Substitutions in a helical minibinder against a Streptomyces SRPBCC family protein

The binder covered a largely nonpolar surface of strands and adjoining loops, edged by charged side chains, on an SRPBCC family protein from Streptomyces. All structures and binding outcomes described here were computational estimates, and none was measured.

Target sequence: MAQTSDNRIAVESLLDYTALPAPTLIARAEAVFVTVADVDDLGLWLNELGGTVHRTSAGDGLELWTLLTLTPPSRRRGRVPVRVSVPVPAGELVMDYIRAAVAA

Starting binder, 74 residues: MEEEDLDEESKEIVKELEKLMKHFVKRMKKHGGPAINVEVSLIIPQILPNISEERADKIRQIMEEKYKEYLKEV

Computed backbone of the complex, before any changes:
Amino acid sequence: MAQTSDNRIAVESLLDYTALPAPTLIARAEAVFVTVADVDDLGLWLNELGGTVHRTSAGDGLELWTLLTLTPPSRRRGRVPVRVSVPVPAGELVMDYIRAAVAA
Amino acid sequence: MEEEDLDEESKEIVKELEKLMKHFVKRMKKHGGPAINVEVSLIIPQILPNISEERADKIRQIMEEKYKEYLKEV
Repeated sequence: MAQTSDNRIAVESLLDYTALPAPTLIARAEAVFVTVADVDDLGLWLNELGGTVHRTSAGDGLELWTLLTLTPPSRRRGRVPVRVSVPVPAGELVMDYIRAAVAA
Repeated sequence: MEEEDLDEESKEIVKELEKLMKHFVKRMKKHGGPAINVEVSLIIPQILPNISEERADKIRQIMEEKYKEYLKEV
């Protein structure tokens, strides 16, 4: 009970003072999972929190891009893992700062 | 498969995925691209890494029906 609720609260607090897009937000014990509508929105999360981007080939001309990041430190709790995912058509132009964050 | 047959956690997941589906449909209409049910199927394993294959299949099936209904309205 408490870990999932704590994780949700941590990310919801972050969203209250940022303009980060979170069209879906599903909190679990191990991380908060956010899915965004396009790669530029994933870039907003990357700019705010840093982290690394992982790509998984998905077939049918799609890749899944996932940002692995953490909430900022808080007085009450440590940093919460956040995973921000978006399906990206293969060959779509992606801004350089986002591509530079992709893990090898 | 009926949405009310899902457990409460799965119902919440369907509700969140429905919101995302609307964003994917908007992208598809603007740029073309892969079918929305394929995009939803990619997301389910990422947000539900511990979900059983049976539960995931039920969610996919329900989302496919919701997609078909949404397309009738737009």

The binder's first helix ran past target Arg28, Ile26, Thr24 and Ala37, while its second lay mainly against target Leu62, Leu64 and Pro87. Each variant was made from, and compared with, the best design so far, called the parent.

1. With E18D, L42I and I43L, predicted affinity was essentially unchanged, and the parent was retained. Binder Glu18 had made no lasting contact, while in the second helix Leu42 had rested on target Ala58 and Leu62, and Ile43 on target Thr35 and Pro87. The substitutions were conservative, but the variant could not be placed reliably, leaving its contacts unknown.

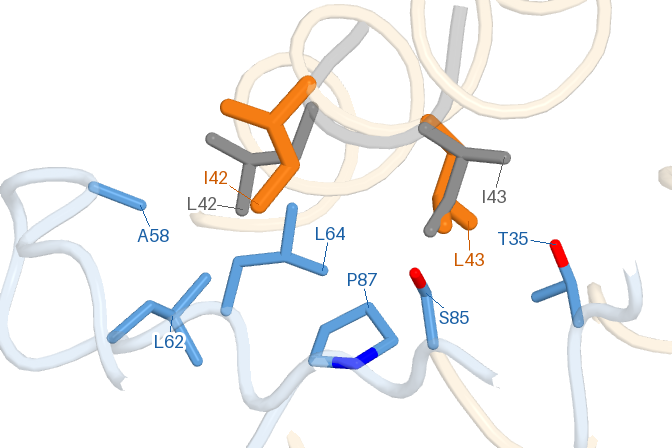
L42I and I43L near target Thr35, Ala58, Leu62 and Pro87, with old side chains gray, new ones orange and target residues blue. Each close-up shows one of several predicted models, with close polar atoms joined by dashes; some don't hold up in repeat predictions, and the text doesn't count them.

2. The variant carrying E16G, R27A and E39I ranked level with the parent and was not kept. Binder Gly16 only grazed the target where glutamate had covered its Thr24 and Ile26, and Ala27 lost arginine's hydrogen bonds to the backbone of target Ala37 and Pro87. Binder Ile39 added little. The contacts did not explain why these losses were tolerated.

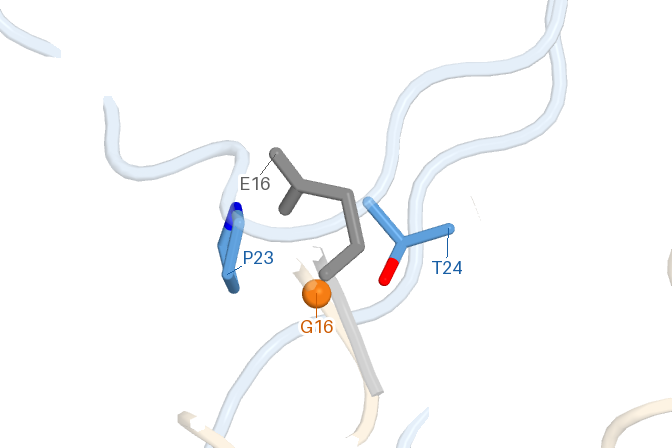
E16G beside target Pro23 and Thr24, with the parent laid onto the new pose.

3. H23L and E39F together left predicted binding about the same, so the parent stayed. Binder Leu23 kept histidine's contact with target Pro23 but not with Ala37, and Phe39 met target Pro87 as glutamate had. Binder Arg27 gained contact with target Asp38 and a salt bridge to Glu92, without evident net benefit.

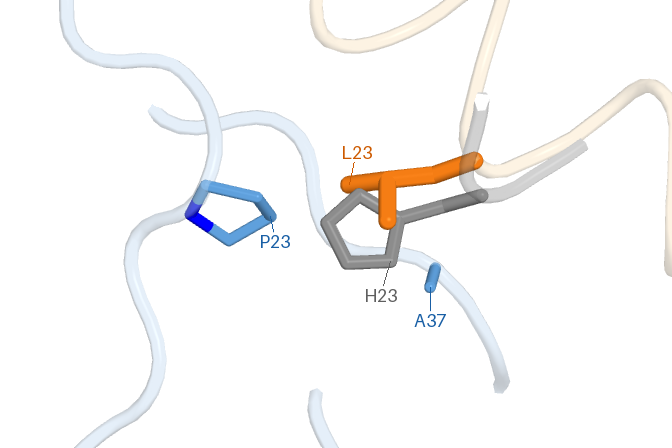
H23L beside target Pro23 and Ala37.

4. P34F with P49Y scored neither above nor below the parent and was set aside. Binder Pro34, in the second helix, had lain on target Leu62, and loop residue Pro49 had brushed target Glu30. No dependable pose showed whether either aromatic ring found a partner.

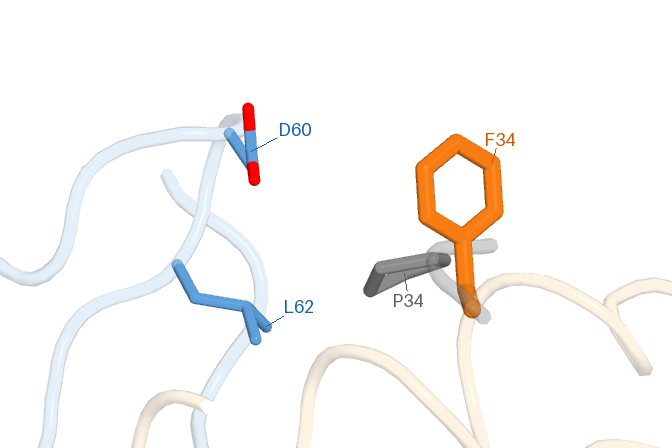
P34F near target Asp60 and Leu62, with the variant laid onto the parent's pose.

5. The combination of I13L, E16R and P49F was expected to reduce affinity and was dropped. Binder Ile13 and Glu16 had shared target Ile26, whereas Pro49 was peripheral. The new pose was uncertain, but altered branching and a reversed charge may have disturbed the first helix's fit.

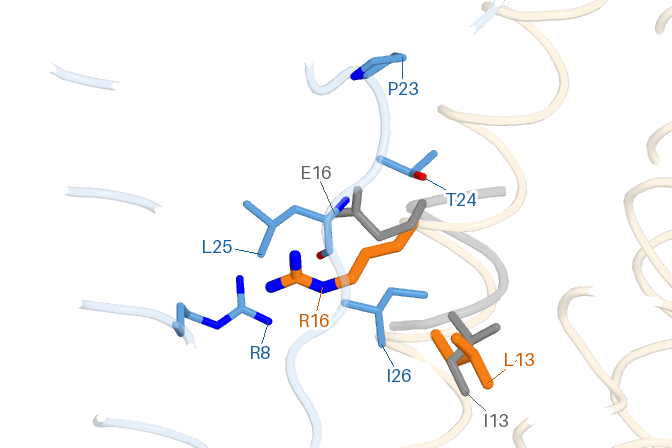
E16R and I13L near target Arg8, Thr24 and Ile26, with the variant laid onto the parent's pose.

6. E9N and F24E gave a variant that ranked lower and was discarded. Binder Glu9 had formed a salt bridge with target Arg28, and Phe24 had packed against target Pro87. No reliable complex emerged, although a carboxylate would plausibly be a poor replacement for a ring on that nonpolar patch.

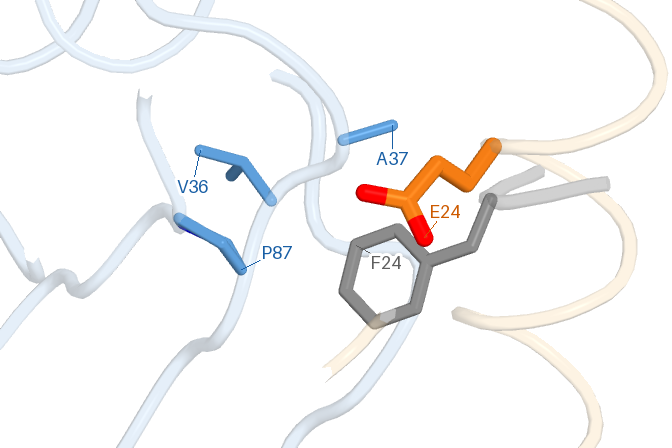
F24E near target Val36, Ala37 and Pro87.

7. With I13V, L20V and M28F, all in the first helix, the binder was predicted to bind much more tightly and became the new parent. Its Val13 still met target Ile26, and Val20 added target Pro23 to leucine's partners, Thr24 and Thr35. Binder Phe28 reached target Pro89, where methionine had made no persistent contact. Elsewhere, binder Arg27 paired with target Glu92, and Val38 replaced Leu42 on target Leu62. Smaller side chains may have let the helix settle better, but no substitution could be credited alone.

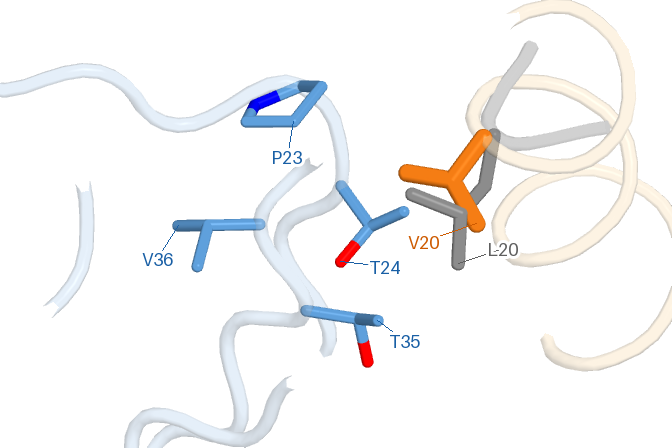
L20V among target Pro23, Thr24, Thr35 and Val36.

8. E16K, V20I and F24N scored far below this parent and were rejected. Binder Glu16 had hydrogen-bonded to the backbone of target Leu25, Val20 had sat by target Thr24, and Phe24 had spanned target Thr35, Ala37 and Pro87. The pose was unresolved, but lysine cannot accept a hydrogen bond as glutamate does, and asparagine offers little nonpolar surface.

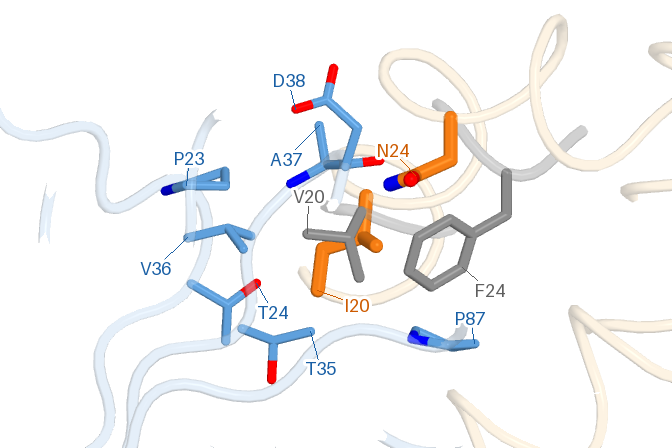
V20I and F24N near target Thr24, Thr35, Ala37 and Pro87.

9. A much weaker binder was expected from E9Y, R27E and L42F, so the parent stood. Binder Glu9 and Arg27 had formed salt bridges with target Arg28 and Glu92, respectively, and Leu42 had fitted against target Thr56, Ala58 and Leu64. No trustworthy pose was obtained, but a glutamate facing target Asp38 and Glu92 would probably be repelled.

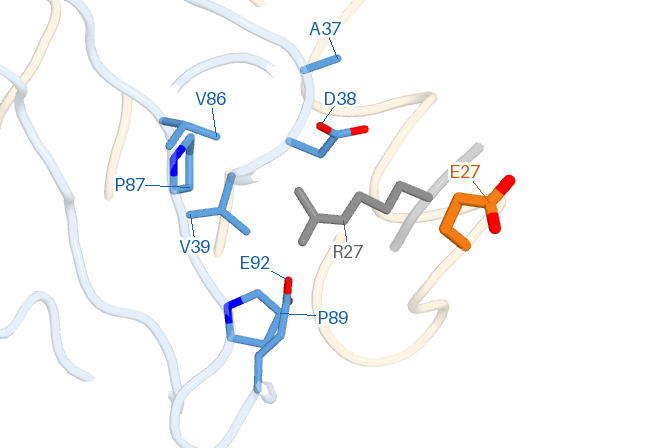
R27E near target Ala37, Asp38 and Glu92.

10. E16Q, L17R and I47N ranked far lower and were not carried forward. Binder Glu16 had engaged target Leu25 and Ile26, Leu17 had skimmed target Thr24 and Thr35, and Ile47 had nestled among target Ile26, Arg28 and Phe33. The new contacts were undetermined, though replacing isoleucine with a small amide may have weakened that hydrophobic cluster.

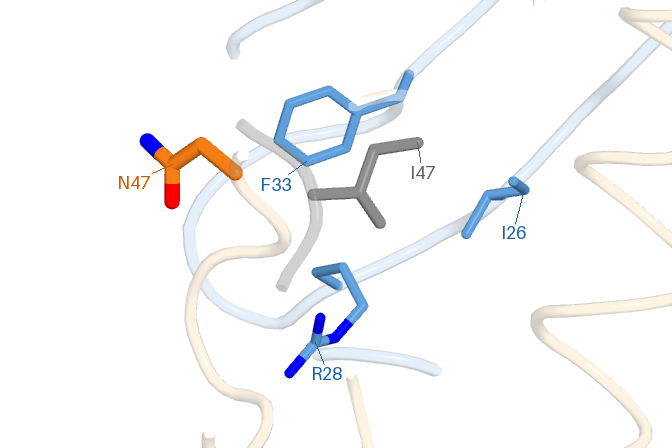
I47N near target Ile26, Arg28 and Phe33, with the variant laid onto the parent's pose.

11. V13W with E16H was predicted to bind much more weakly, and the parent remained. Binder Val13 and Glu16 had both contacted target Ile26. Two rings may have crowded that strand, although the variant's placement was too uncertain to tell.

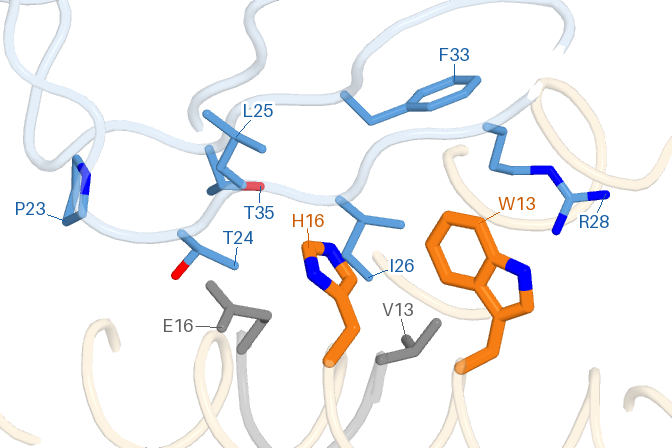
E16H and V13W near target Thr24, Leu25, Ile26 and Phe33.

12. The substitutions V20Q, H23V and I43W were expected to reduce affinity sharply and were dropped. Binder Gln20 kept target Thr24 and Thr35 but lost Pro23, while Val23 met target Ala37 as histidine had. Binder Trp43 contacted target Ile26 and Phe33 instead of Leu64, and Phe24 lost target Ala37. The large indole may have shifted the binder out of register.

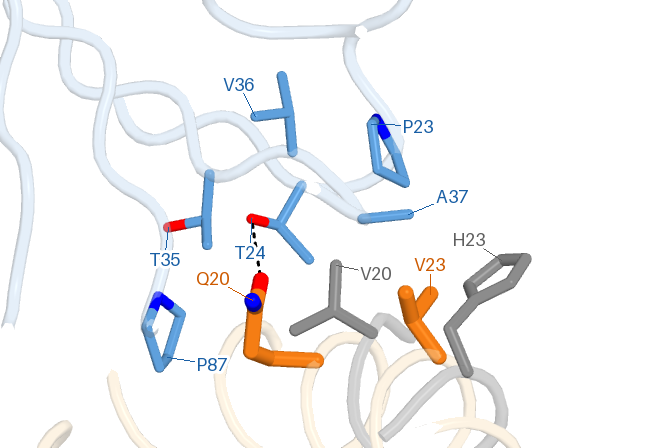
V20Q and H23V near target Pro23, Thr24, Thr35 and Ala37.

13. E9H, E12Q and L48F produced a variant that scored far below the parent and was discarded. Binder Glu9 had paired with target Arg28, Glu12 had lightly touched target Arg8 and Ile26, and loop residue Leu48 had grazed target Arg28. Without a credible pose, the removal of acids near these arginines was only a possible explanation.

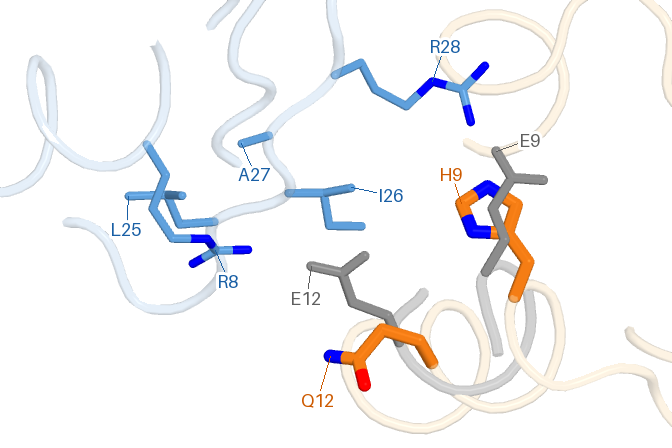
E9H and E12Q near target Arg8, Ile26 and Arg28.

14. L17H, H23L and E39V were expected to enhance affinity greatly, and this variant became the parent. Where leucine had made glancing contact, binder His17 packed against target Thr24 and Thr35 and hydrogen-bonded to the latter. Binder Leu23 covered target Pro23 as well as Ala37, while position 39 stayed out of contact. Binder Ala35 and Ile43 gained target Pro87 and Ser85, respectively, though Arg27 lost a backbone hydrogen bond. Since H23L had brought no net gain in variant 3, histidine's polar match to threonine was a plausible but unisolated cause.

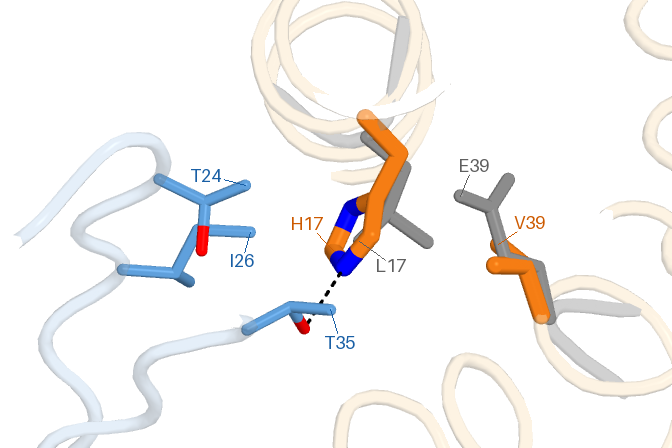
L17H and E39V, with target Thr24, Ile26 and Thr35.

15. With R27M, I43V and Q46Y, the design ranked far lower and was rejected. Binder Met27 still touched target Asp38 but could not keep arginine's salt bridge to it. The shorter Val43 hardly reached target Leu64 and Ser85, which isoleucine had covered. Binder Tyr46 met target Phe33 more fully than glutamine had, apparently without offsetting the losses.

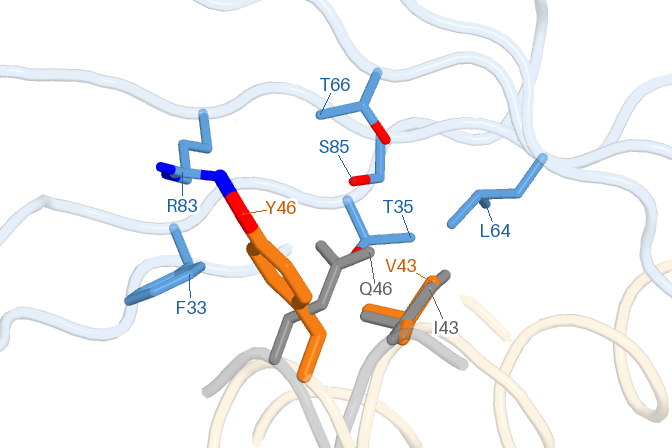
Q46Y and I43V near target Phe33, Leu64, Thr66 and Ser85.

16. The variant with V20L, F24V and N37R was predicted to bind more weakly and was not kept. Binder Leu20 exchanged target Thr24 for Val36, and Val24 lost target Pro87 and only skimmed Ala37. In the second helix, binder Arg37 turned asparagine's faint contact with target Asp60 into a salt bridge, which seemingly could not make up for the missing ring.

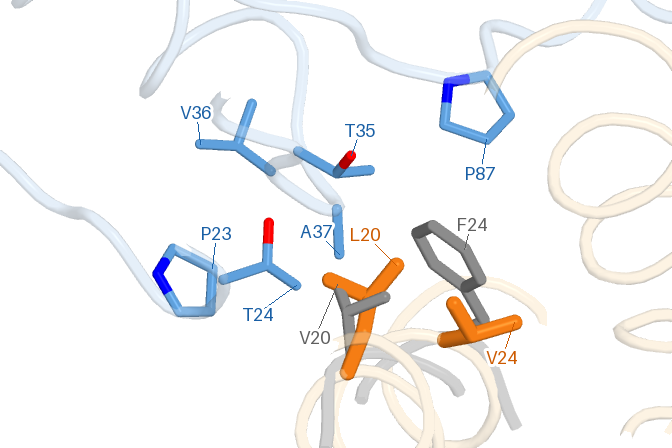
V20L and F24V near target Thr24, Val36, Ala37 and Pro87.

17. E9D with I36V scored above the parent and was adopted. Binder Asp9 lost glutamate's salt bridge and only grazed target Arg28, while position 36 made no lasting contact before or after. Elsewhere, binder Lys19 reached target Pro23 and Arg27 regained hydrogen bonds to the backbone of target Ala37 and Pro87, although Phe28 left the target's Pro87 and Pro89. The substituted residues' own contacts did not explain the gain.

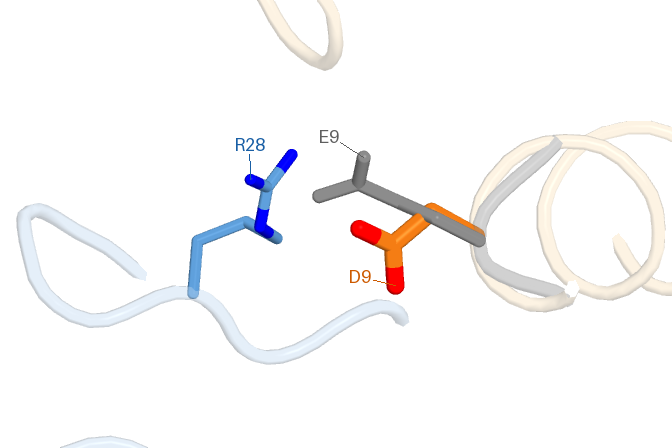
E9D beside target Arg28.

Variant 17 was the best design, with a confidently modelled interface and much higher predicted affinity than the start. It carried E9D, I13V, L17H, L20V, H23L, M28F, I36V and E39V.

Final sequence: MEEEDLDEDSKEVVKEHEKVMKLFVKRFKKHGGPAVNVVVSLIIPQILPNISEERADKIRQIMEEKYKEYLKEV

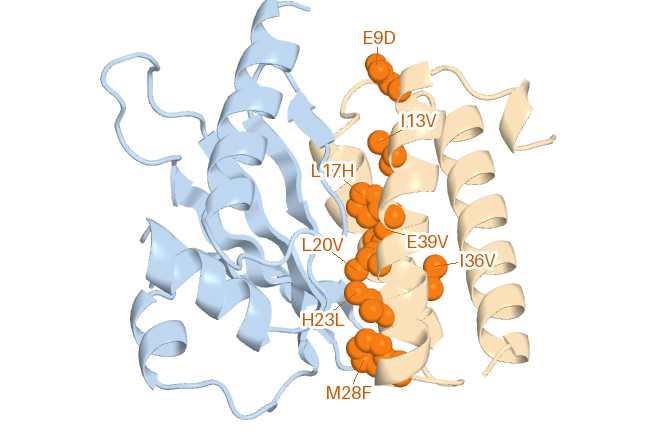
The final complex, with the target pale blue, the binder pale orange and side chains that differ from the start as orange spheres.

Because substitutions always came in groups, the preferences of this surface remained inferences. Along the binder's first helix, the predictions favored compact valines at 13 and 20 against target Ile26, Thr24 and Thr35, a hydrogen-bonding histidine at 17, and leucine at 23 with phenylalanine at 24 over target Pro23, Ala37 and Pro87. In the second helix, they favored aliphatic side chains at 38, 42, 43 and 47 across target Leu62, Leu64 and Phe33.

At the edges, the predictions favored acids at binder positions 9, 12 and 16, and arginine at 27 facing target Asp38 and Glu92, although the salt bridge from 9 proved dispensable and the starting design tolerated Gly16 with Ala27. They argued against combinations that put tryptophan at 13 or 43, a polar residue at 20 or 47, or a positive charge at 16, or that removed the ring at 24.